The target is a universal stress protein family protein from Halobacteria, possibly a single domain of it. Its binding site is mostly helical and mixes hydrophobic and charged side chains.

Target sequence: MSRTTLLVPIRYPPQEASVETISHAIDVADELDDSHLYILHVNVLHKGEDIDRTELRRTVEERIETPPYASCHVRDAYLLEKAILKEAAEQDADYVVIGQSMRARWRQLLTDHLGVGVDLEVFLEQQLNAELVVS

Starting binder: NEEEEDEVEKLVYEIFKELKKKVEESKGKITKEDIKKYVKEIIEEGKKKFNNKFVLILFIFGMGSVLDYLQDYIENQ

Predicted structure:
Amino acid sequence: MSRTTLLVPIRYPPQEASVETISHAIDVADELDDSHLYILHVNVLHKGEDIDRTELRRTVEERIETPPYASCHVRDAYLLEKAILKEAAEQDADYVVIGQSMRARWRQLLTDHLGVGVDLEVFLEQQLNAELVVS
Amino acid sequence: NEEEEDEVEKLVYEIFKELKKKVEESKGKITKEDIKKYVKEIIEEGKKKFNNKFVLILFIFGMGSVLDYLQDYIENQ
Repeated sequence: MSRTTLLVPIRYPPQEASVETISHAIDVADELDDSHLYILHVNVLHKGEDIDRTELRRTVEERIETPPYASCHVRDAYLLEKAILKEAAEQDADYVVIGQSMRARWRQLLTDHLGVGVDLEVFLEQQLNAELVVS
Repeated sequence: NEEEEDEVEKLVYEIFKELKKKVEESKGKITKEDIKKYVKEIIEEGKKKFNNKFVLILFIFGMGSVLDYLQDYIENQ
């Protein structure tokens, strides 16, 4: 029997928006029987050694009390969105929780360059095999 | 497929390095508007290169990240 996994990509160091995204993910997780909160930071366009999972956990916990079913992880990548999609697949995520600014940015990029015919949530849910949750 | 996704990631990174070097060598002469124009042109070329819709969307998102980073970099010079 598999537990429900929520993938929560956040920026480092955690900002107000990061705290709101994690808090929303906790709210969603609290309504589930058996869940795992996978807090993810992706070091993008960088050297890959800037932070590790211990540092991420420490800084997250300075801002918000995390439940025992939460874990922090760091990945290095040159393409944030690919890293998020790859991690969602690898962890069999049921939900991917993002903030309004990331959603808005993705929608803006799609509209600006491909026009209005692409439903971001439908497209990403089809590619992720997971539900997109926006905080 | 994963090979196409890896290829896009590598391409975005190479473009990022080239643009950042260009910004650094310009000593403040390249503006946030200049970078926006460069990224827009690069995305138009990507539309011709990438036939897979998902791969193209990854490229667009990646180039959006490059734009955001470089505009912030320029602002803080």

The binder's third helix lies against target Leu85, Trp106, Leu109, Leu110, Leu114 and Phe123, with Glu81 and Arg105 alongside. Its first helix meets target Tyr78, Leu79 and Lys82, and its second reaches His113. All structures and binding changes here come from a computational model, with nothing measured. Every swap is made in the binder, on the running best, which is initially the starting design.

## Trial 1: position 68

The swap is serine in place of Asp68, which forms a salt bridge with target Arg105. Predicted binding is much weaker. Serine still hydrogen bonds to Arg105, and binder Val12 gains contact with target Leu79, but a neutral hydroxyl apparently cannot replace the carboxylate's attraction to arginine.

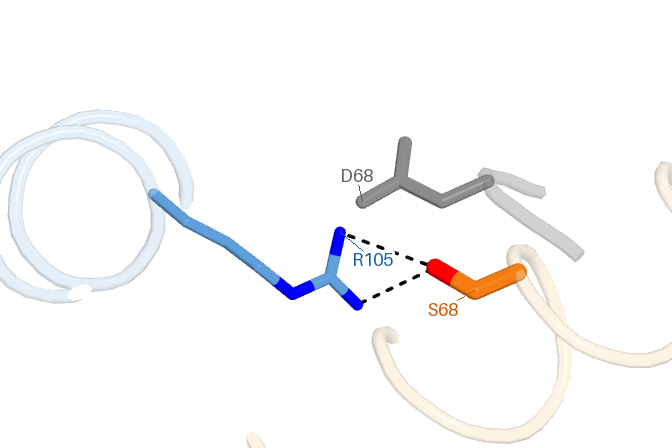
Serine in place of Asp68 beside target Arg105, with the old side chain gray, the new one orange and the target blue. Only one of the repeated predictions is pictured each time, with dashes for its possible hydrogen bonds; the text goes by what most predictions agree on, which may be fewer bonds.

## Trial 2: positions 16 and 61

Methionine goes in place of Phe16, which touches target Leu45, and histidine in place of Phe61, which sits among target Glu81, Trp106, Leu109, Leu110 and Leu120. The pair is strongly disfavored by the calculation, and no reliable complex emerges. A polar ring among those leucines is a plausible cause, though either swap could contribute.

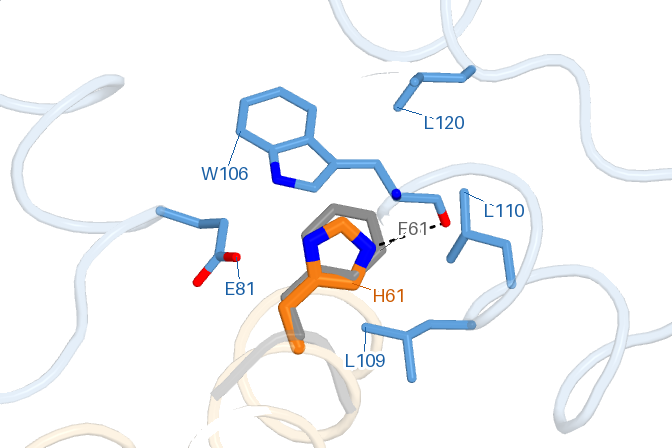
Histidine in place of Phe61, with target Glu81, Trp106, Leu109, Leu110 and Leu120.

## Trial 3: positions 8 and 9

This trial puts tyrosine in place of Val8, which grazes target Leu79, and leucine in place of Glu9, which hydrogen bonds to the backbone of target Tyr78 and Leu79 and pairs with Lys82. The result is predicted to be harmful. Tyr8 rests on Lys82 and Leu9 on Leu79, but Glu9's polar bonds vanish, as does binder Asp6's salt bridge to Lys82. The added packing probably fails to repay those losses.

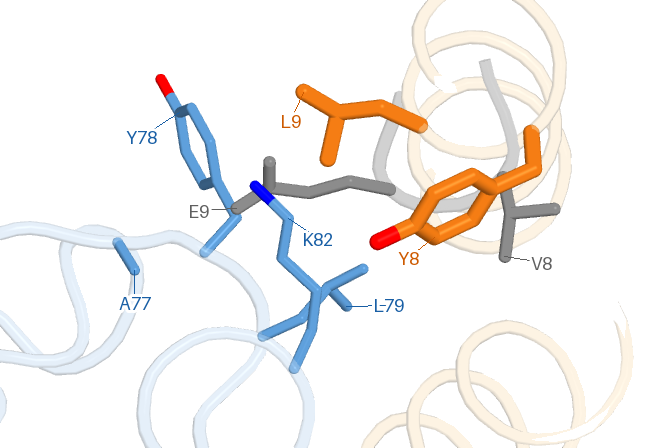
Leucine in place of Glu9 and tyrosine in place of Val8, near target Tyr78, Leu79 and Lys82.

## Trial 4: positions 5, 58 and 64

Here we have aspartate in place of Glu5, alanine in place of Leu58 and alanine in place of Gly64. Glu5 touches target Lys82, Leu58 touches Glu81, and Gly64's backbone hydrogen bonds to Arg105. The set is predicted to be highly deleterious, leaving the binder without a dependable placement. Lost bulk at 58 or crowding at 64 might explain it, but the effects cannot be separated.

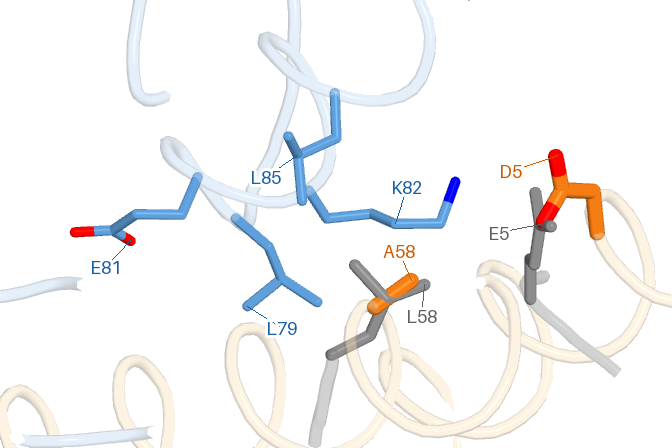
Alanine in place of Leu58 and aspartate in place of Glu5, near target Glu81, Lys82 and Leu85.

## Trial 5: positions 13, 60 and 68

The swaps are asparagine in place of Tyr13, leucine in place of Ile60 and threonine in place of Asp68. Tyr13 lies on target Tyr78, Ile60 meets Leu109, His113 and Leu114, and Asp68 pairs with Arg105. Predicted binding is far weaker, and the docking is uncertain. Given trial 1, losing the acid at 68 may be enough, so the other swaps are hard to judge.

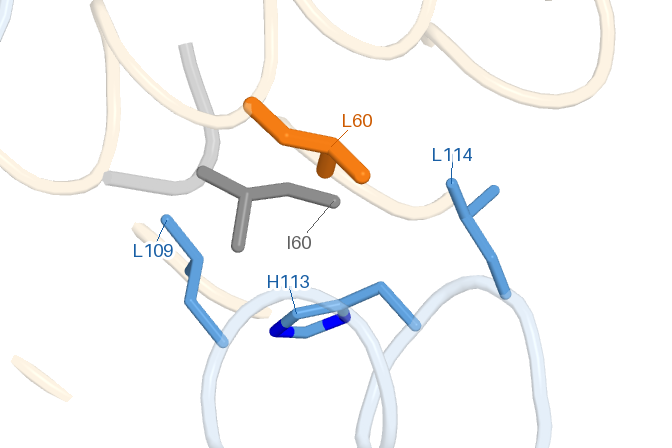
Leucine in place of Ile60, with target Leu109, His113 and Leu114.

## Trial 6: positions 13 and 29

Lysine goes in place of Tyr13, the neighbor of target Tyr78, and alanine in place of Lys29, a loop residue with no lasting target contact. The calculation favors the pair, which joins the running best. Lys13 still lies against Tyr78, as its long hydrocarbon stem allows, while Ala29 stays off the interface. Binder Ser65 gains a hydrogen bond to target His46, and Val12 meets Leu79. A small shift in seating may be responsible, but neither swap can claim the credit alone.

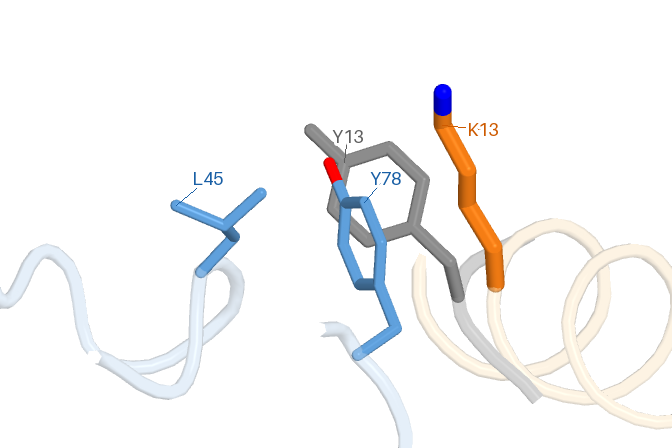
Lysine in place of Tyr13, with target Leu45 and Tyr78.

## Trial 7: position 54

The swap is leucine in place of Phe54, which nestles against target Leu85, Phe123 and Gln127. Predicted binding is stronger, and Leu54 is carried forward. It keeps the same partners, while binder Leu58 now reaches target Leu85 and binder Lys47 reaches Leu114. A smaller side chain that is still hydrophobic probably lets the helices settle more snugly.

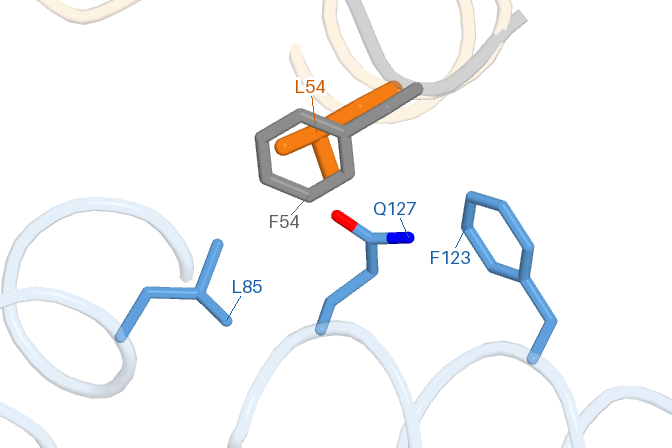
Leucine in place of Phe54, with target Leu85, Phe123 and Gln127.

## Trial 8: position 17

Phenylalanine goes in place of Lys17, which has no regular partner on the target. This is predicted to be neutral and is not kept. The ring finds no steady partner either, which likely explains the indifference. Binder Val12 and Leu58 lose contact with target Leu79 and Lys82, respectively, at no evident cost.

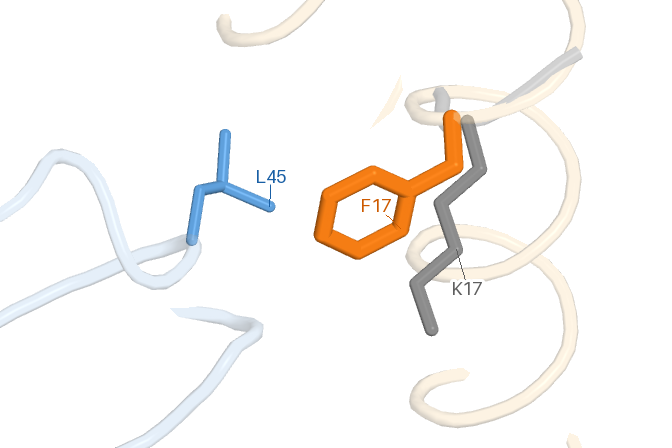
Phenylalanine in place of Lys17, with target Leu45.

## Trial 9: positions 58 and 61

This trial puts phenylalanine in place of Leu58, which touches target Glu81, Lys82 and Leu85, and methionine in place of Phe61, which touches Glu81, Trp106, Leu109 and Leu110. The combination is predicted to be very harmful. Both newcomers keep those partners, yet binder Leu54 loses target Leu85 and Glu9 loses its packing on Lys82. Extra bulk at 58 may displace neighbors, or flexible methionine may fill the pocket less well than a flat ring.

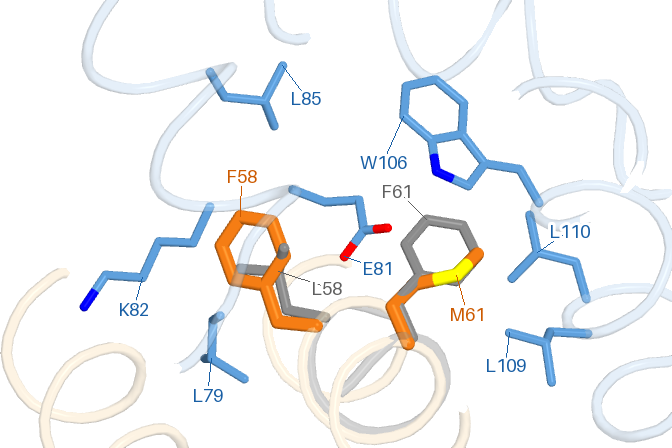
Methionine in place of Phe61 and phenylalanine in place of Leu58, with target Glu81, Leu85, Trp106 and Leu110.

## Trial 10: positions 60 and 62

Phenylalanine goes in place of both Ile60, which meets target Leu109, His113 and Leu114, and Gly62, which only brushes Leu79. The calculation heavily disfavors this design and finds no convincing arrangement for it. Large rings on the contact helix could well overcrowd the interface, though which one matters is unknown.

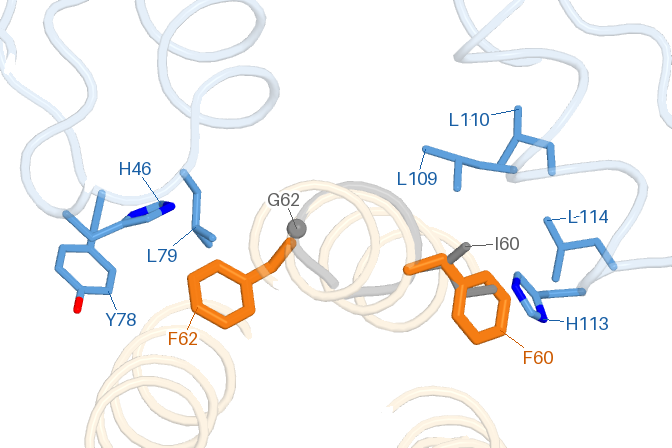
Phenylalanine in place of Ile60 and Gly62, near target Leu79, Leu109, His113 and Leu114.

## Trial 11: position 69

The swap is alanine in place of Tyr69, which makes no consistent target contact. It is predicted to be harmless, though no improvement, so the running best stands. Ala69 just grazes target His46 and Lys47. The tyrosine ring seems to contribute little.

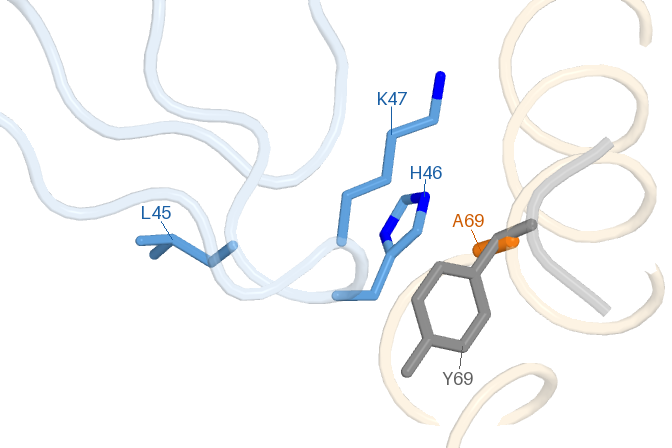
Alanine in place of Tyr69, near target His46 and Lys47.

## Trial 12: positions 40 and 62

Asparagine goes in place of Lys40, which rests on target His113, and alanine in place of Gly62, near Leu79. Predicted binding is essentially unchanged, and neither swap is kept. Both new residues touch those partners only faintly. Binder Val8 gains contact with Leu79, while Glu9 loses its hydrogen bonds to the target backbone, suggesting that those bonds are not essential.

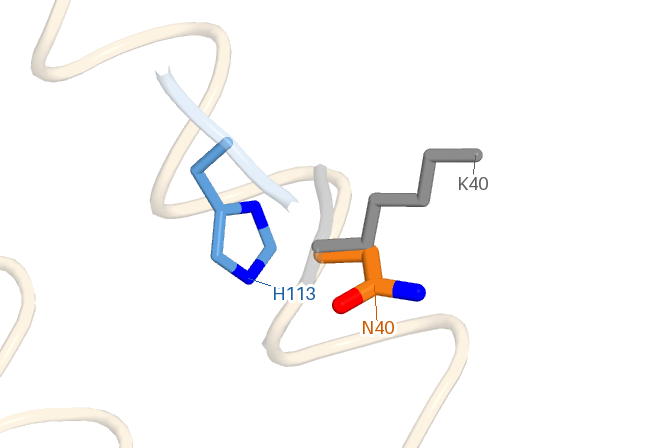
Asparagine in place of Lys40, with target His113.

## Trial 13: positions 40, 47 and 61

The swaps are histidine in place of Lys40, glutamate in place of binder Lys47 and tyrosine in place of Phe61. Lys40 touches target His113, Lys47 hydrogen bonds to His113's backbone and touches Leu114, and Phe61 fills the pocket by Trp106. Together they are predicted to be severely deleterious. His40 keeps its contact, Glu47 largely lets go, and Tyr61 retains its partners while adding a hydrogen bond to Trp106's backbone. Burying a hydroxyl or reversing the charge at 47 may cost more than that bond returns.

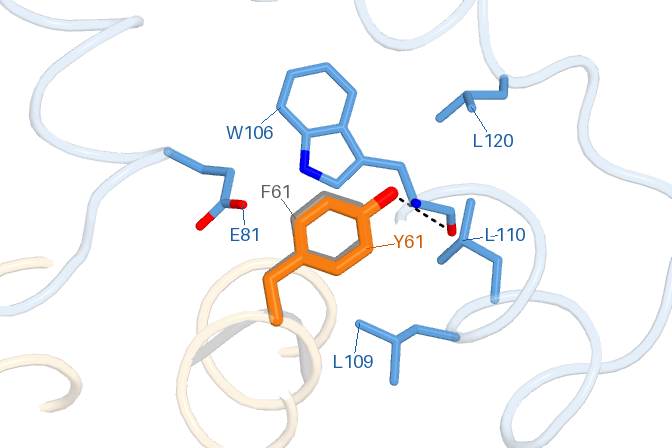
Tyrosine in place of Phe61, with target Glu81, Trp106, Leu109, Leu110 and Leu120.

## Trial 14: position 13

Tryptophan goes in place of Lys13, which lies along target Tyr78. The calculation has no real preference, so lysine stays. Trp13 touches both Tyr78 and His46, and binder Leu58 picks up target Leu79 as Val12 loses it. This position appears to accept quite different large side chains without rewarding extra surface.

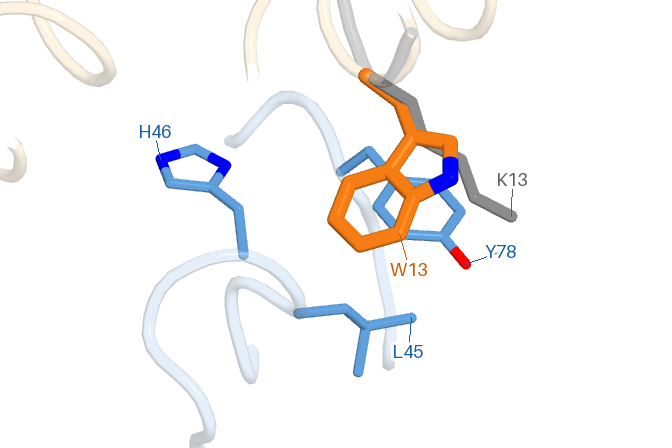
Tryptophan in place of Lys13, with target His46 and Tyr78.

## Trial 15: positions 8, 54 and 61

Here we have asparagine in place of Val8, alanine in place of Leu54 and valine in place of Phe61. Val8 skims target Leu79, Leu54 sits against Leu85, Phe123 and Gln127, and Phe61 lies by Trp106, Leu109 and Leu110. Predicted binding is much weaker, with no trustworthy docked structure. Shrinking both 54 and 61 probably leaves the hydrophobic center underfilled.

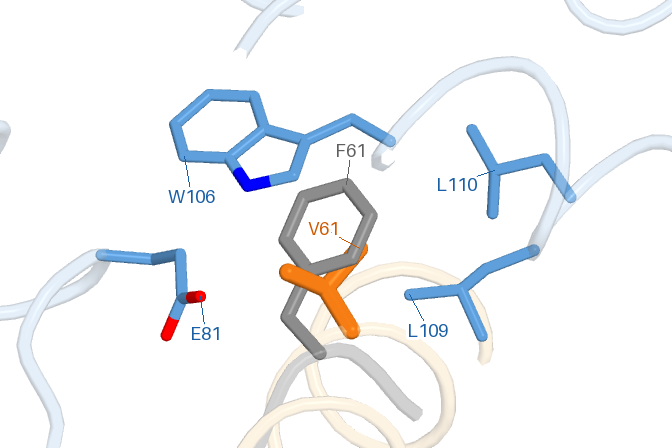
Valine in place of Phe61, with target Glu81, Trp106, Leu109 and Leu110.

## Trial 16: positions 13, 51 and 53

This trial puts tyrosine in place of Lys13, glycine in place of Asn51 and leucine in place of Lys53. Lys13 touches target Tyr78, Lys53 touches Phe123, and Asn51 sits in a loop without steady target contact. The set is predicted to be neutral and is left behind. Tyr13 and Leu53 keep the same partners, and Gly51 gains none. Restoring tyrosine carries no visible penalty here, a caution against crediting trial 6 to lysine alone.

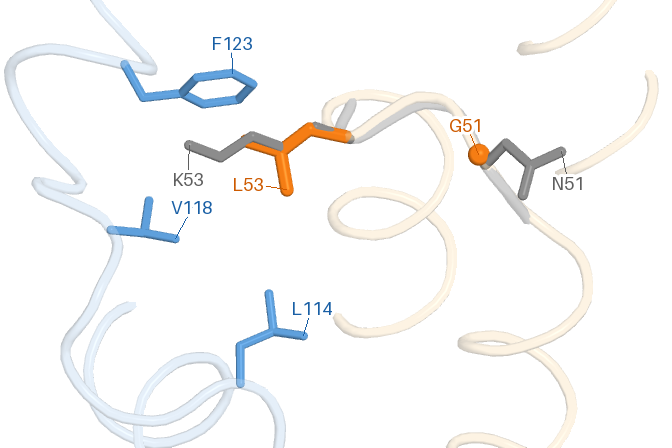
Leucine in place of Lys53 and glycine in place of Asn51, with target Leu114, Val118 and Phe123.

## Trial 17: positions 10, 17 and 69

The swaps are asparagine in place of Lys10, phenylalanine in place of Lys17 and threonine in place of Tyr69. None of the old residues holds a steady target contact. The combination is predicted to be beneficial and becomes the running best. Phe17 now lies against target Tyr78 and Thr69 against target His46 and Lys47, while Asn10 remains uninvolved. These added contacts may explain the gain, but Phe17 alone is neutral in trial 8, so any benefit from it seems to depend on the accompanying swaps.

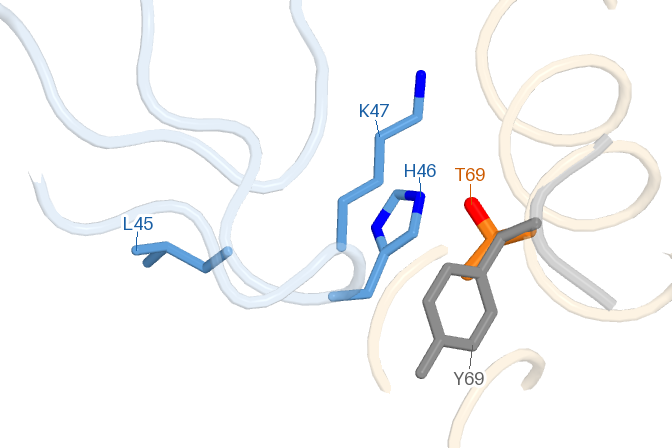
Threonine in place of Tyr69, with target His46 and Lys47.

## Trial 18: positions 17, 47 and 57

Methionine goes in place of Phe17, arginine in place of binder Lys47 and leucine in place of Ile57. Phe17 touches target Tyr78, Lys47 engages His113 and Leu114, and Ile57 meets Leu110 and Phe123. Conservative as they look, the swaps are disfavored by the calculation. Arg47 and Leu57 keep their partners, but Met17 leaves Tyr78, and binder Leu58 trades target Leu85 for Lys82. The lost ring contact or altered branching at 57 could be responsible.

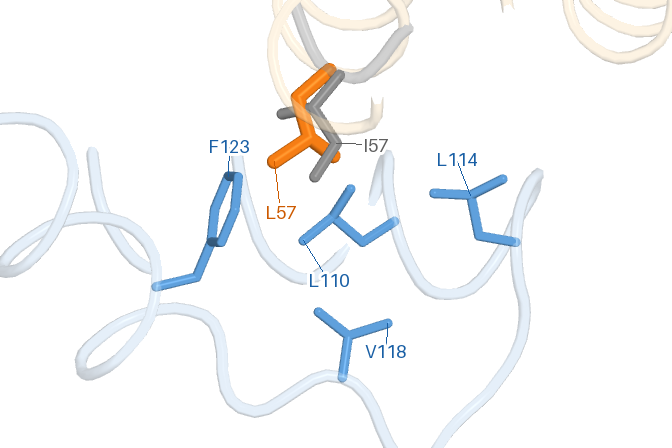
Leucine in place of Ile57, with target Leu110, Leu114 and Phe123.

## Trial 19: position 47

The swap is leucine in place of binder Lys47, which hydrogen bonds to the backbone of target His113 and leans on Leu114. Predicted binding holds about level, and lysine stays. Leu47 hardly reaches either residue, while binder Ile60 gains contact with target Leu110. The hydrogen bond appears dispensable, or the new packing offsets it.

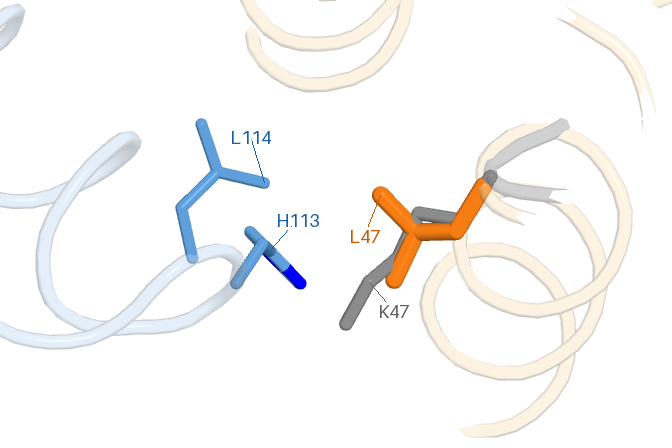
Leucine in place of binder Lys47, with target His113 and Leu114.

## What the target wants

The overall best is the design from trial 17, with a confidently modelled interface and much stronger predicted binding than the start. It carries Asn10, Lys13, Phe17, Ala29, Leu54 and Thr69 as its changes.

Final binder: NEEEEDEVENLVKEIFFELKKKVEESKGAITKEDIKKYVKEIIEEGKKKFNNKLVLILFIFGMGSVLDTLQDYIENQ

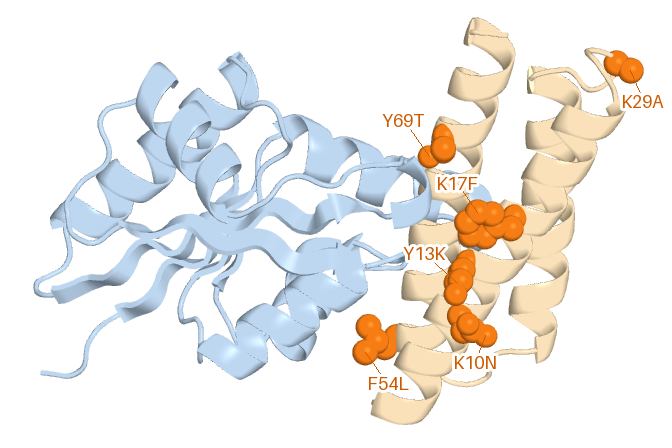
The final complex, with the target pale blue, the binder pale orange and side chains that differ from the start as orange spheres.

The predictions favor a closely fitted hydrophobic face on the binder's third helix. Position 54 prefers leucine to phenylalanine against target Leu85 and Phe123. Ile57, Leu58, Ile60 and Phe61 complete that face, with Phe61 set against target Trp106, Leu109 and Leu110. Every design replacing Phe61 fares far worse in the calculation, although each also carries other swaps.

Around this center, the predictions favor acids facing the target's basic residues: most clearly Asp68 opposite Arg105, and more tentatively Asp6 and Glu9 opposite Lys82. At the rim, Phe17 beside target Tyr78 and Thr69 beside His46 are favored in combination with Asn10. Binder positions 13, 40 and 53 look tolerant, and 47 accepts leucine.

The calculations argue against removing the charge at 68, hollowing out or overfilling the hydrophobic face, and putting polar groups at 61. An extra contact or hydrogen bond does not by itself mean stronger predicted binding.